How does a binder grip a surface where carboxylates, which are costly to remove from water, lie among greasy side chains? The target, a GyrI-like small molecule binding domain-containing protein, poses this problem across a site built from helices, strands and loops.

Target sequence: MPKREFLKLFRELYQPPAEPVMVDMPAMNFIMIDGSGDPETDPWHQQVVEAIYAVGYSIKFILKERSEDLDFVMPPLEGLWWAEDMTSFTEAEREDWQWTMMLMIPEPVDDEIYLEGHRKACAKKCLVAADLMRFEKFEEGLCAQIMHRGPYAEEGPTIERLHAFIAEQGRRPRGKHHEAYLSDPRRTKPGNMKTVLRQPVE

Starting nanobody: EVQLVESGGGLVQPGGSLTLSCAASGFTVSKLIVAWYRQAPGKKRELVAYIIGKRRIYYMKSVKGRFTISRDNAKNSVYLQMNSLRAEDTAVYYCAAVDYKKNKLYWGQGTLVTVSS

Backbone model:
Amino acid sequence: MPKREFLKLFRELYQPPAEPVMVDMPAMNFIMIDGSGDPETDPWHQQVVEAIYAVGYSIKFILKERSEDLDFVMPPLEGLWWAEDMTSFTEAEREDWQWTMMLMIPEPVDDEIYLEGHRKACAKKCLVAADLMRFEKFEEGLCAQIMHRGPYAEEGPTIERLHAFIAEQGRRPRGKHHEAYLSDPRRTKPGNMKTVLRQPVE
Amino acid sequence: EVQLVESGGGLVQPGGSLTLSCAASGFTVSKLIVAWYRQAPGKKRELVAYIIGKRRIYYMKSVKGRFTISRDNAKNSVYLQMNSLRAEDTAVYYCAAVDYKKNKLYWGQGTLVTVSS
Repeated sequence: MPKREFLKLFRELYQPPAEPVMVDMPAMNFIMIDGSGDPETDPWHQQVVEAIYAVGYSIKFILKERSEDLDFVMPPLEGLWWAEDMTSFTEAEREDWQWTMMLMIPEPVDDEIYLEGHRKACAKKCLVAADLMRFEKFEEGLCAQIMHRGPYAEEGPTIERLHAFIAEQGRRPRGKHHEAYLSDPRRTKPGNMKTVLRQPVE
Repeated sequence: EVQLVESGGGLVQPGGSLTLSCAASGFTVSKLIVAWYRQAPGKKRELVAYIIGKRRIYYMKSVKGRFTISRDNAKNSVYLQMNSLRAEDTAVYYCAAVDYKKNKLYWGQGTLVTVSS
């Protein structure tokens, strides 16, 4: 049986075109861990990502043991980014950034399966970041999104295009800037990196 | 040696208020993530609130709007102000410090909060 591949199953959500589009995000479950400050200078971000994958793989193993039909390819790492005193986090100093790193967890994972996966991951290697993890349903609703190709440092112009599109649609941004990371920066040339940029709107 | 000492627990009527304190020694509270947990009789310990960095504060859903976490760097202490207390808030409350650079979690001994008529 082929594994569930959510990039293919939810192509509209994870593989948008280069032009901005509107998308209606369904409610999805996520494992999440919060942080603050510059991820490049604070080891918390790296430990958060490690904990997210440790628990995510434990959940994947639990589902696969229950049925091969439930197995899945790990979805992309995702992040929410904001600054409390700014209309856009890109205007803030990096020390003032706030963020949530998160990973989509598919059906039929419920609280029981999540807790079992969390316990098993921590029995193997207990990272303290996992003690701040939550499992949460997250419903963004209507969003604008765009594919960014290139380095993260070059996202500014792409974000401007996205917000110009939001205004052209007669809408306003709400909530938090959202990114889905389709490329591993350690394995992908910067010019070939792909990131979905998503902005909830009202 | 890292130590956390909770205080401020006690018996309070529904609708009342308490302030829990967590006095830290052996580390600086501004350098670690500080969290409050609680454990009600017969239930698993649950995360109540935490503070990360300058401003990232989390509250569990059932306490948001009623509880406030704060940090006093001069006294090397973290506080949990609990207002509008309900019977379901009855629990032993624990302060915890997360030293992610050392991958260590430090716990206090706990302080009992009882909300009862």

Numbering runs sequentially along each chain rather than by an antibody scheme. Each candidate carries mutations in the parent sequence, meaning the best nanobody so far. All structures and outcomes here come from computation, not measurement.

Does Y50W tend to improve or spoil binding?

Prediction: It spoils it badly. In CDR2, Y50 hydrogen-bonds to target D34 and rests against D34 and L132. Tryptophan is bulkier and lacks the hydroxyl, and either could matter, but the candidate cannot be placed reliably on the target.

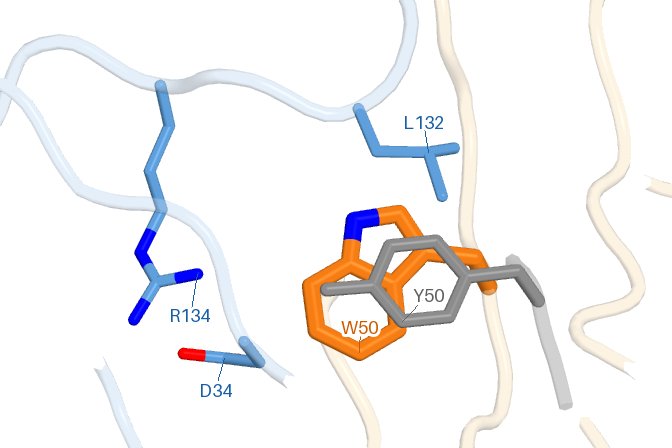
Y50W, with the old side chain in gray, the new in orange, and target D34, L132 and R134 in blue. Each close-up shows one of several predicted models, with close polar atoms joined by dashes; the description keeps to bonds found in a majority of the models.

Does Y50R/R55G/Y100R/N103I sacrifice binding strength?

Prediction: Yes, much of the predicted strength is lost. The mutations replace CDR2 residues that meet target D34, L132 and D85, and CDR3 residues that meet target D42, W44 and V128. With no trustworthy pose, the blame cannot be divided.

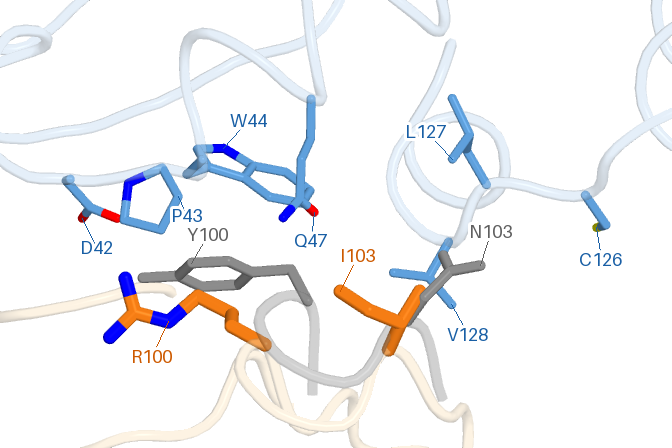
Y100R and N103I laid onto the parent's pose, near target D42, W44, C126 and V128.

Could you tell me whether Y100K improves affinity?

Prediction: No, computed affinity drops. In CDR3, Y100 hydrogen-bonds to target D42 and lies against P43, W44 and Q47. Losing the ring may cost packing, though the lysine's placement is uncertain.

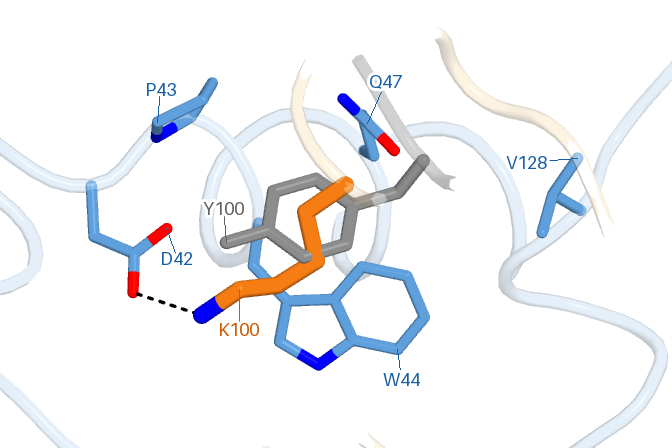
Y100K beside target D42, P43, W44 and Q47.

Can I order I52L/R55L/Y100H/L105R without expecting to lose binding?

Prediction: No, binding likely drops sharply. No dependable pose emerges. Possible causes include removing R55's salt bridge to target D85 and disturbing Y100's fit around target D42.

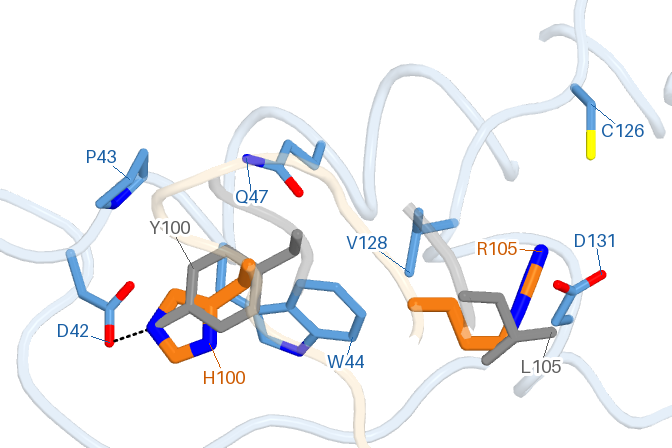
Y100H and L105R with target D42, W44, V128 and D131.

What is the binding consequence of L105M?

Prediction: Enhanced binding, and L105M enters the parent sequence. Both leucine and methionine at this CDR3 position touch target D131, while binder Y100 loses its packing against target Q47. These contacts do not explain the gain.

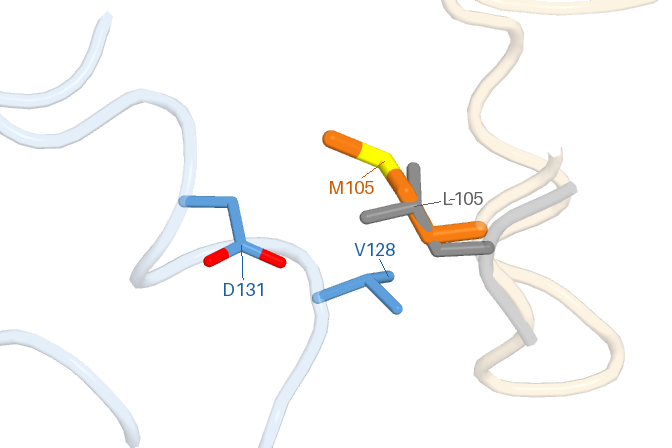
L105M next to target V128 and D131.

With M105 in place, does Y100K tend to help or harm binding?

Prediction: It tends to harm it. Lysine forms a salt bridge with target D42 and still meets W44, but gives up P43. Binder K101 also leaves target P43, and binder N103 loses its hydrogen bond to the target's V128 backbone. The charge pair apparently fails to repay those losses in this parent.

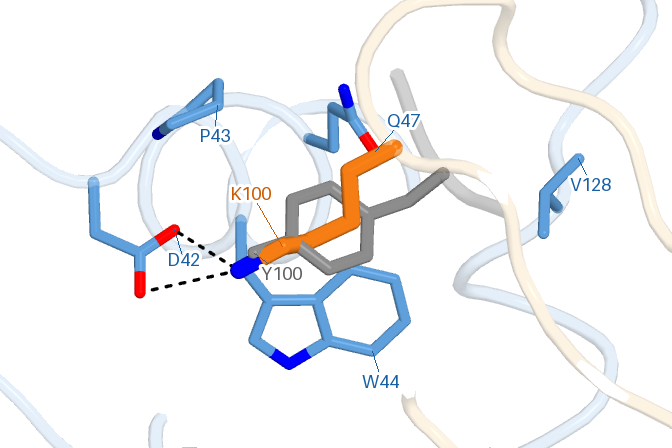
Y100K among target D42, P43, W44 and V128.

Does Y50F/R56Q/V98Y/M105W cost binding strength?

Prediction: Yes, modelled strength falls steeply. The candidate removes both Y50's hydroxyl and R56's charge from beside target D34, and enlarges the residues facing target V128 and D131. Lost polar bonds or crowding could be responsible, but the pose is too uncertain to say.

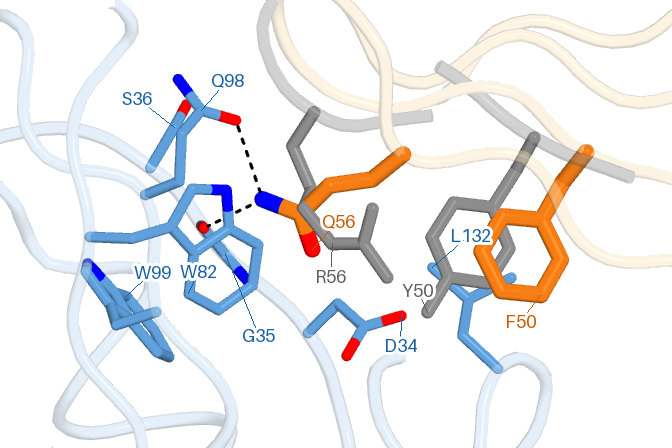
R56Q and Y50F near target D34, W82 and L132.

Would R56L raise the binder's affinity?

Prediction: Yes, expected affinity improves, and R56L is carried forward. In CDR2, R56 pairs with target D34 but sits near the positive target R134. Leucine still packs against target D34 and W82 and adds G35 and Q98, while binder R55 gains a salt bridge to target E84. Relief from repulsion and broader packing plausibly outweigh the lost charge pair.

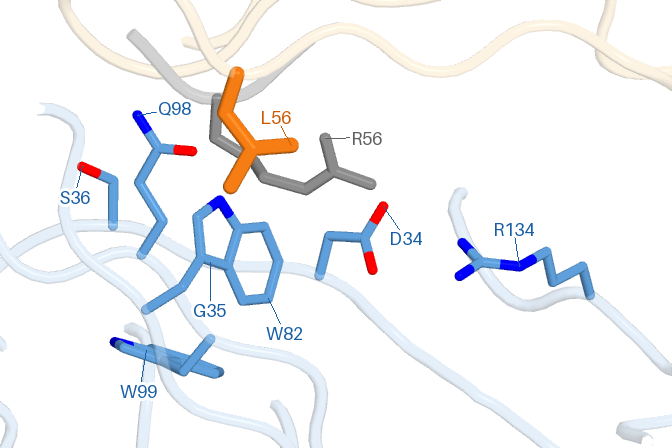
R56L with target D34, G35, W82, Q98 and R134.

Can I make N103F and expect binding to hold?

Prediction: No, a large loss is likely. In CDR3, N103 hydrogen-bonds to the target backbone at C126 and V128. The phenyl ring cannot do so and instead lies against target P43 and Q47. Binder Y100 loses its hold on target D42, suggesting that the ring unsettles the loop.

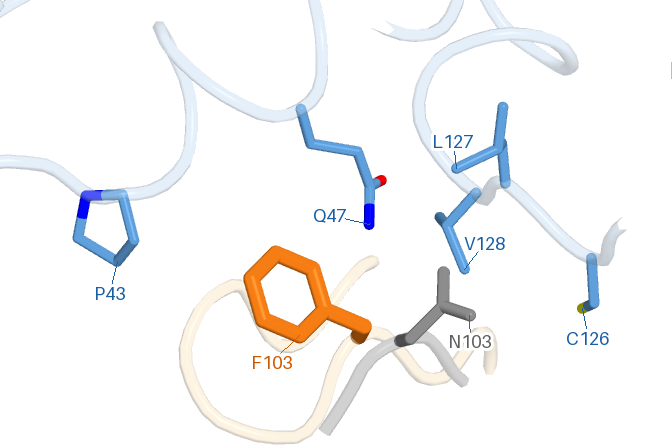
N103F amid target P43, Q47, C126 and V128.

How would you summarise the effect of L32Y/V34T/R55K/L56N?

Prediction: Reduced binding. The CDR1 positions 32 and 34 make no lasting target contact before or after. K55 touches target E84 without the salt bridge, and N56 hydrogen-bonds to the target's G35 backbone but leaves Q98. Either CDR2 mutation could be responsible, as could an indirect effect of CDR1.

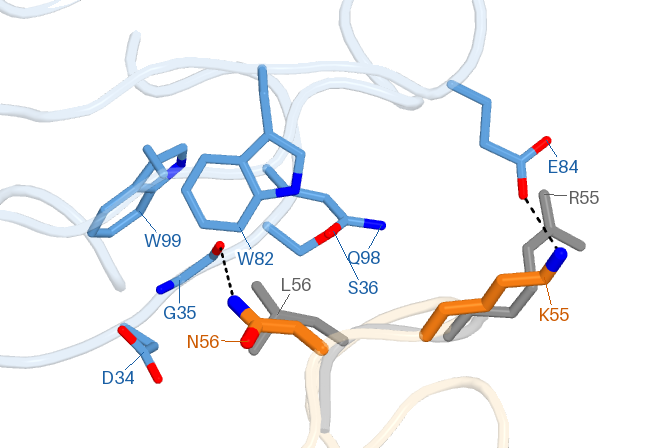
L56N and R55K beside target G35, W82, E84 and Q98.

Does V98I/Y100K/K101Y/K104Q tend to improve or spoil binding?

Prediction: It tends to improve it, and all four CDR3 mutations join the parent sequence. I98 keeps valine's contacts with target W44, V128 and L132. K100 forms a salt bridge with target D42, Y101 settles against target P43, and position 104 still only grazes target V128. Binder I52 gains target S36, although I33 leaves target L132 and N103 loses its hydrogen bonds to the target backbone.

Y100K alone is unfavorable in earlier parents, so context matters. Perhaps Y101 supplies the P43 packing that lysine gives up, but no candidate isolates this.

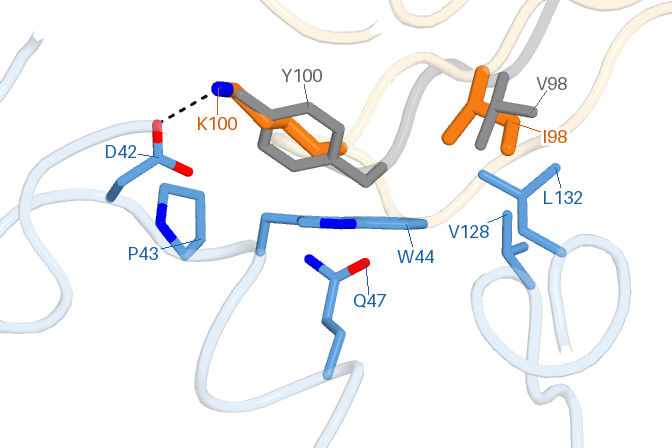
Y100K and V98I with target D42, W44, V128 and L132.

Does M105I sacrifice binding strength?

Prediction: No, predicted strength is about the same. Isoleucine touches target D131 as methionine does, and binder I33 regains target L132. With no clear advantage, the parent sequence keeps M105.

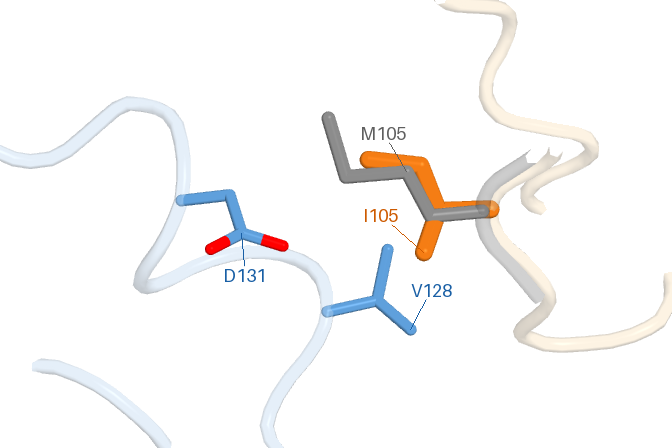
M105I near target V128 and D131.

Could you say whether I98K improves affinity?

Prediction: No, computed affinity drops greatly. I98 lies among the hydrophobic target residues W44, V128 and L132. Lysine hydrogen-bonds to target Q47 but leaves L132, and placing a charge in this patch is probably costly. CDR2 also loses contacts, including K54's salt bridge to target D96.

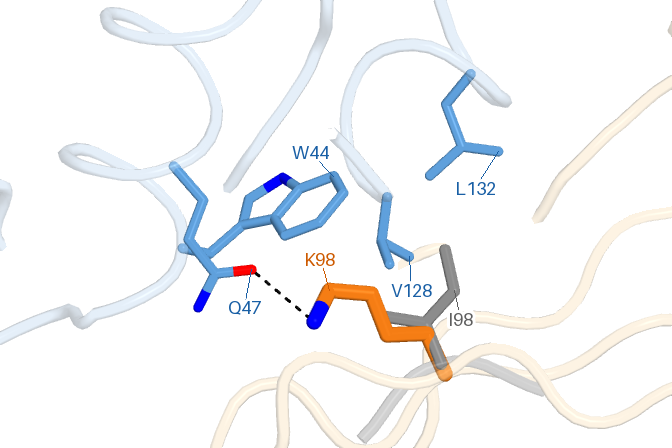
I98K among target W44, Q47, V128 and L132.

Can I order L56N/N103K/Q104I/M105I without expecting weaker binding?

Prediction: No, binding likely drops. N56 trades packing against target G35 and Q98 for hydrogen bonds to the backbone of G35 and W99. K103 shifts from target V128 to Q47, while I104 only brushes target V128. Since M105I alone is neutral, positions 56 and 103 are the likelier causes.

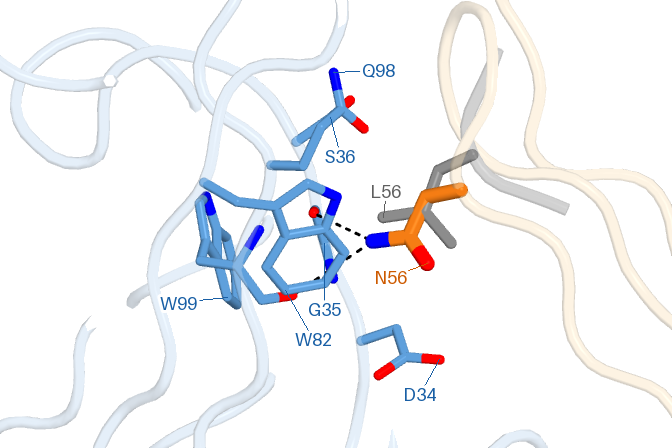
L56N beside target D34, G35, W82 and W99.

What does A35L/I52L/R55H/L56Q do to binding?

Prediction: It reduces binding. L35 in CDR1 reaches target L132, H55 meets target E84, and Q56 hydrogen-bonds to the target's G35 backbone. However, L52 gives up target S36, and framework residues Y37 and L47 lose target D131 and L132, respectively. The larger residue at binder position 35 may displace its neighbors, though it is not tested alone.

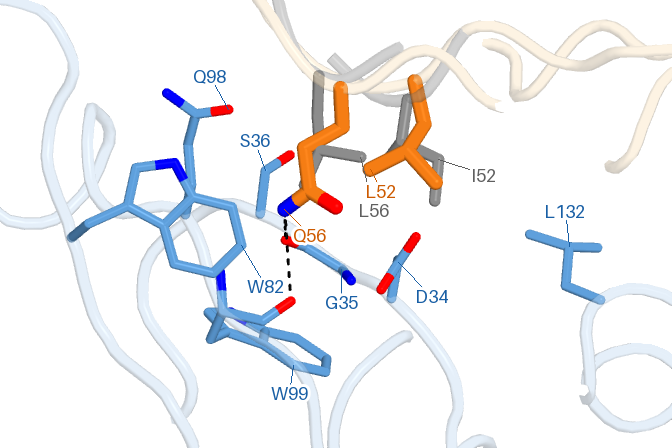
L56Q and I52L with target D34, G35, S36 and W82.

Is Y50D/I98V/N103Q/Q104Y likely to help or harm binding?

Prediction: It harms it severely. D50 still touches target L132 but loses tyrosine's hydrogen bonds to target D34 and R134, and its charge may repel D34. V98 lets go of target L132, Q103 moves from target V128 to Q47, and Y104 remains peripheral. Their separate shares of the loss are unknown.

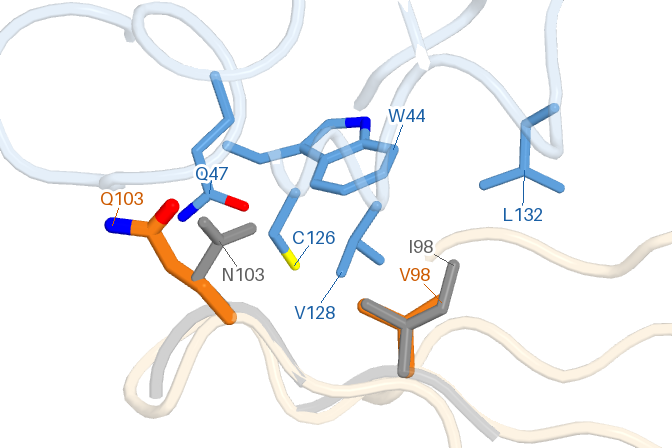
I98V and N103Q near target W44, Q47, V128 and L132.

The best design carries R56L/V98I/Y100K/K101Y/K104Q/L105M. It is predicted to bind far better than the start, with moderate confidence in the modelled interface.

Final sequence: EVQLVESGGGLVQPGGSLTLSCAASGFTVSKLIVAWYRQAPGKKRELVAYIIGKRLIYYMKSVKGRFTISRDNAKNSVYLQMNSLRAEDTAVYYCAAIDKYKNQMYWGQGTLVTVSS

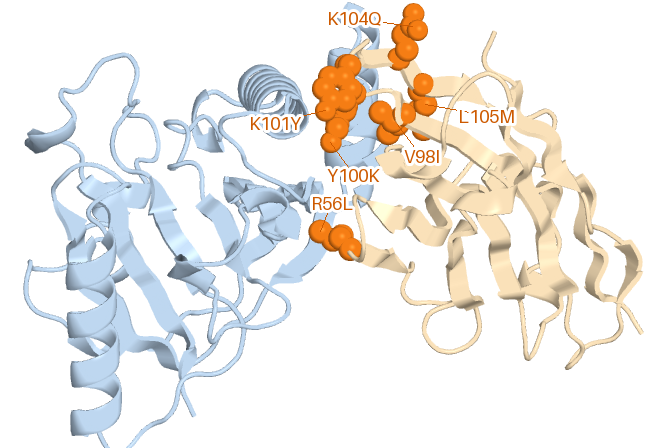
The final complex, with the target pale blue, the binder pale orange, and side chains that differ from the start as orange spheres.

The predictions favor a binder that covers the target's strands around D34 with CDR2 and its hydrophobic helical patch with CDR3. In CDR2, they favor tyrosine at 50, which both packs and hydrogen-bonds, and leucine at 56. Every candidate replacing Y50 fares far worse, and those with an amide at 56 also lose, though always alongside other mutations. Binder I52 and Y58 add packing, K54 pairs with target D96, and framework Y37 and L47 hold target D131 and L132.

In CDR3, the predictions favor a branched hydrophobic residue at 98, asparagine at 103, and methionine or isoleucine at 105. At 100, they prefer tyrosine to a lone lysine mutation, accepting lysine when it comes with I98, Y101 and Q104. They argue against lysine at 98, phenylalanine at 103 and arginine at 56, and against assuming that a new salt bridge or hydrogen bond repays the packing it displaces.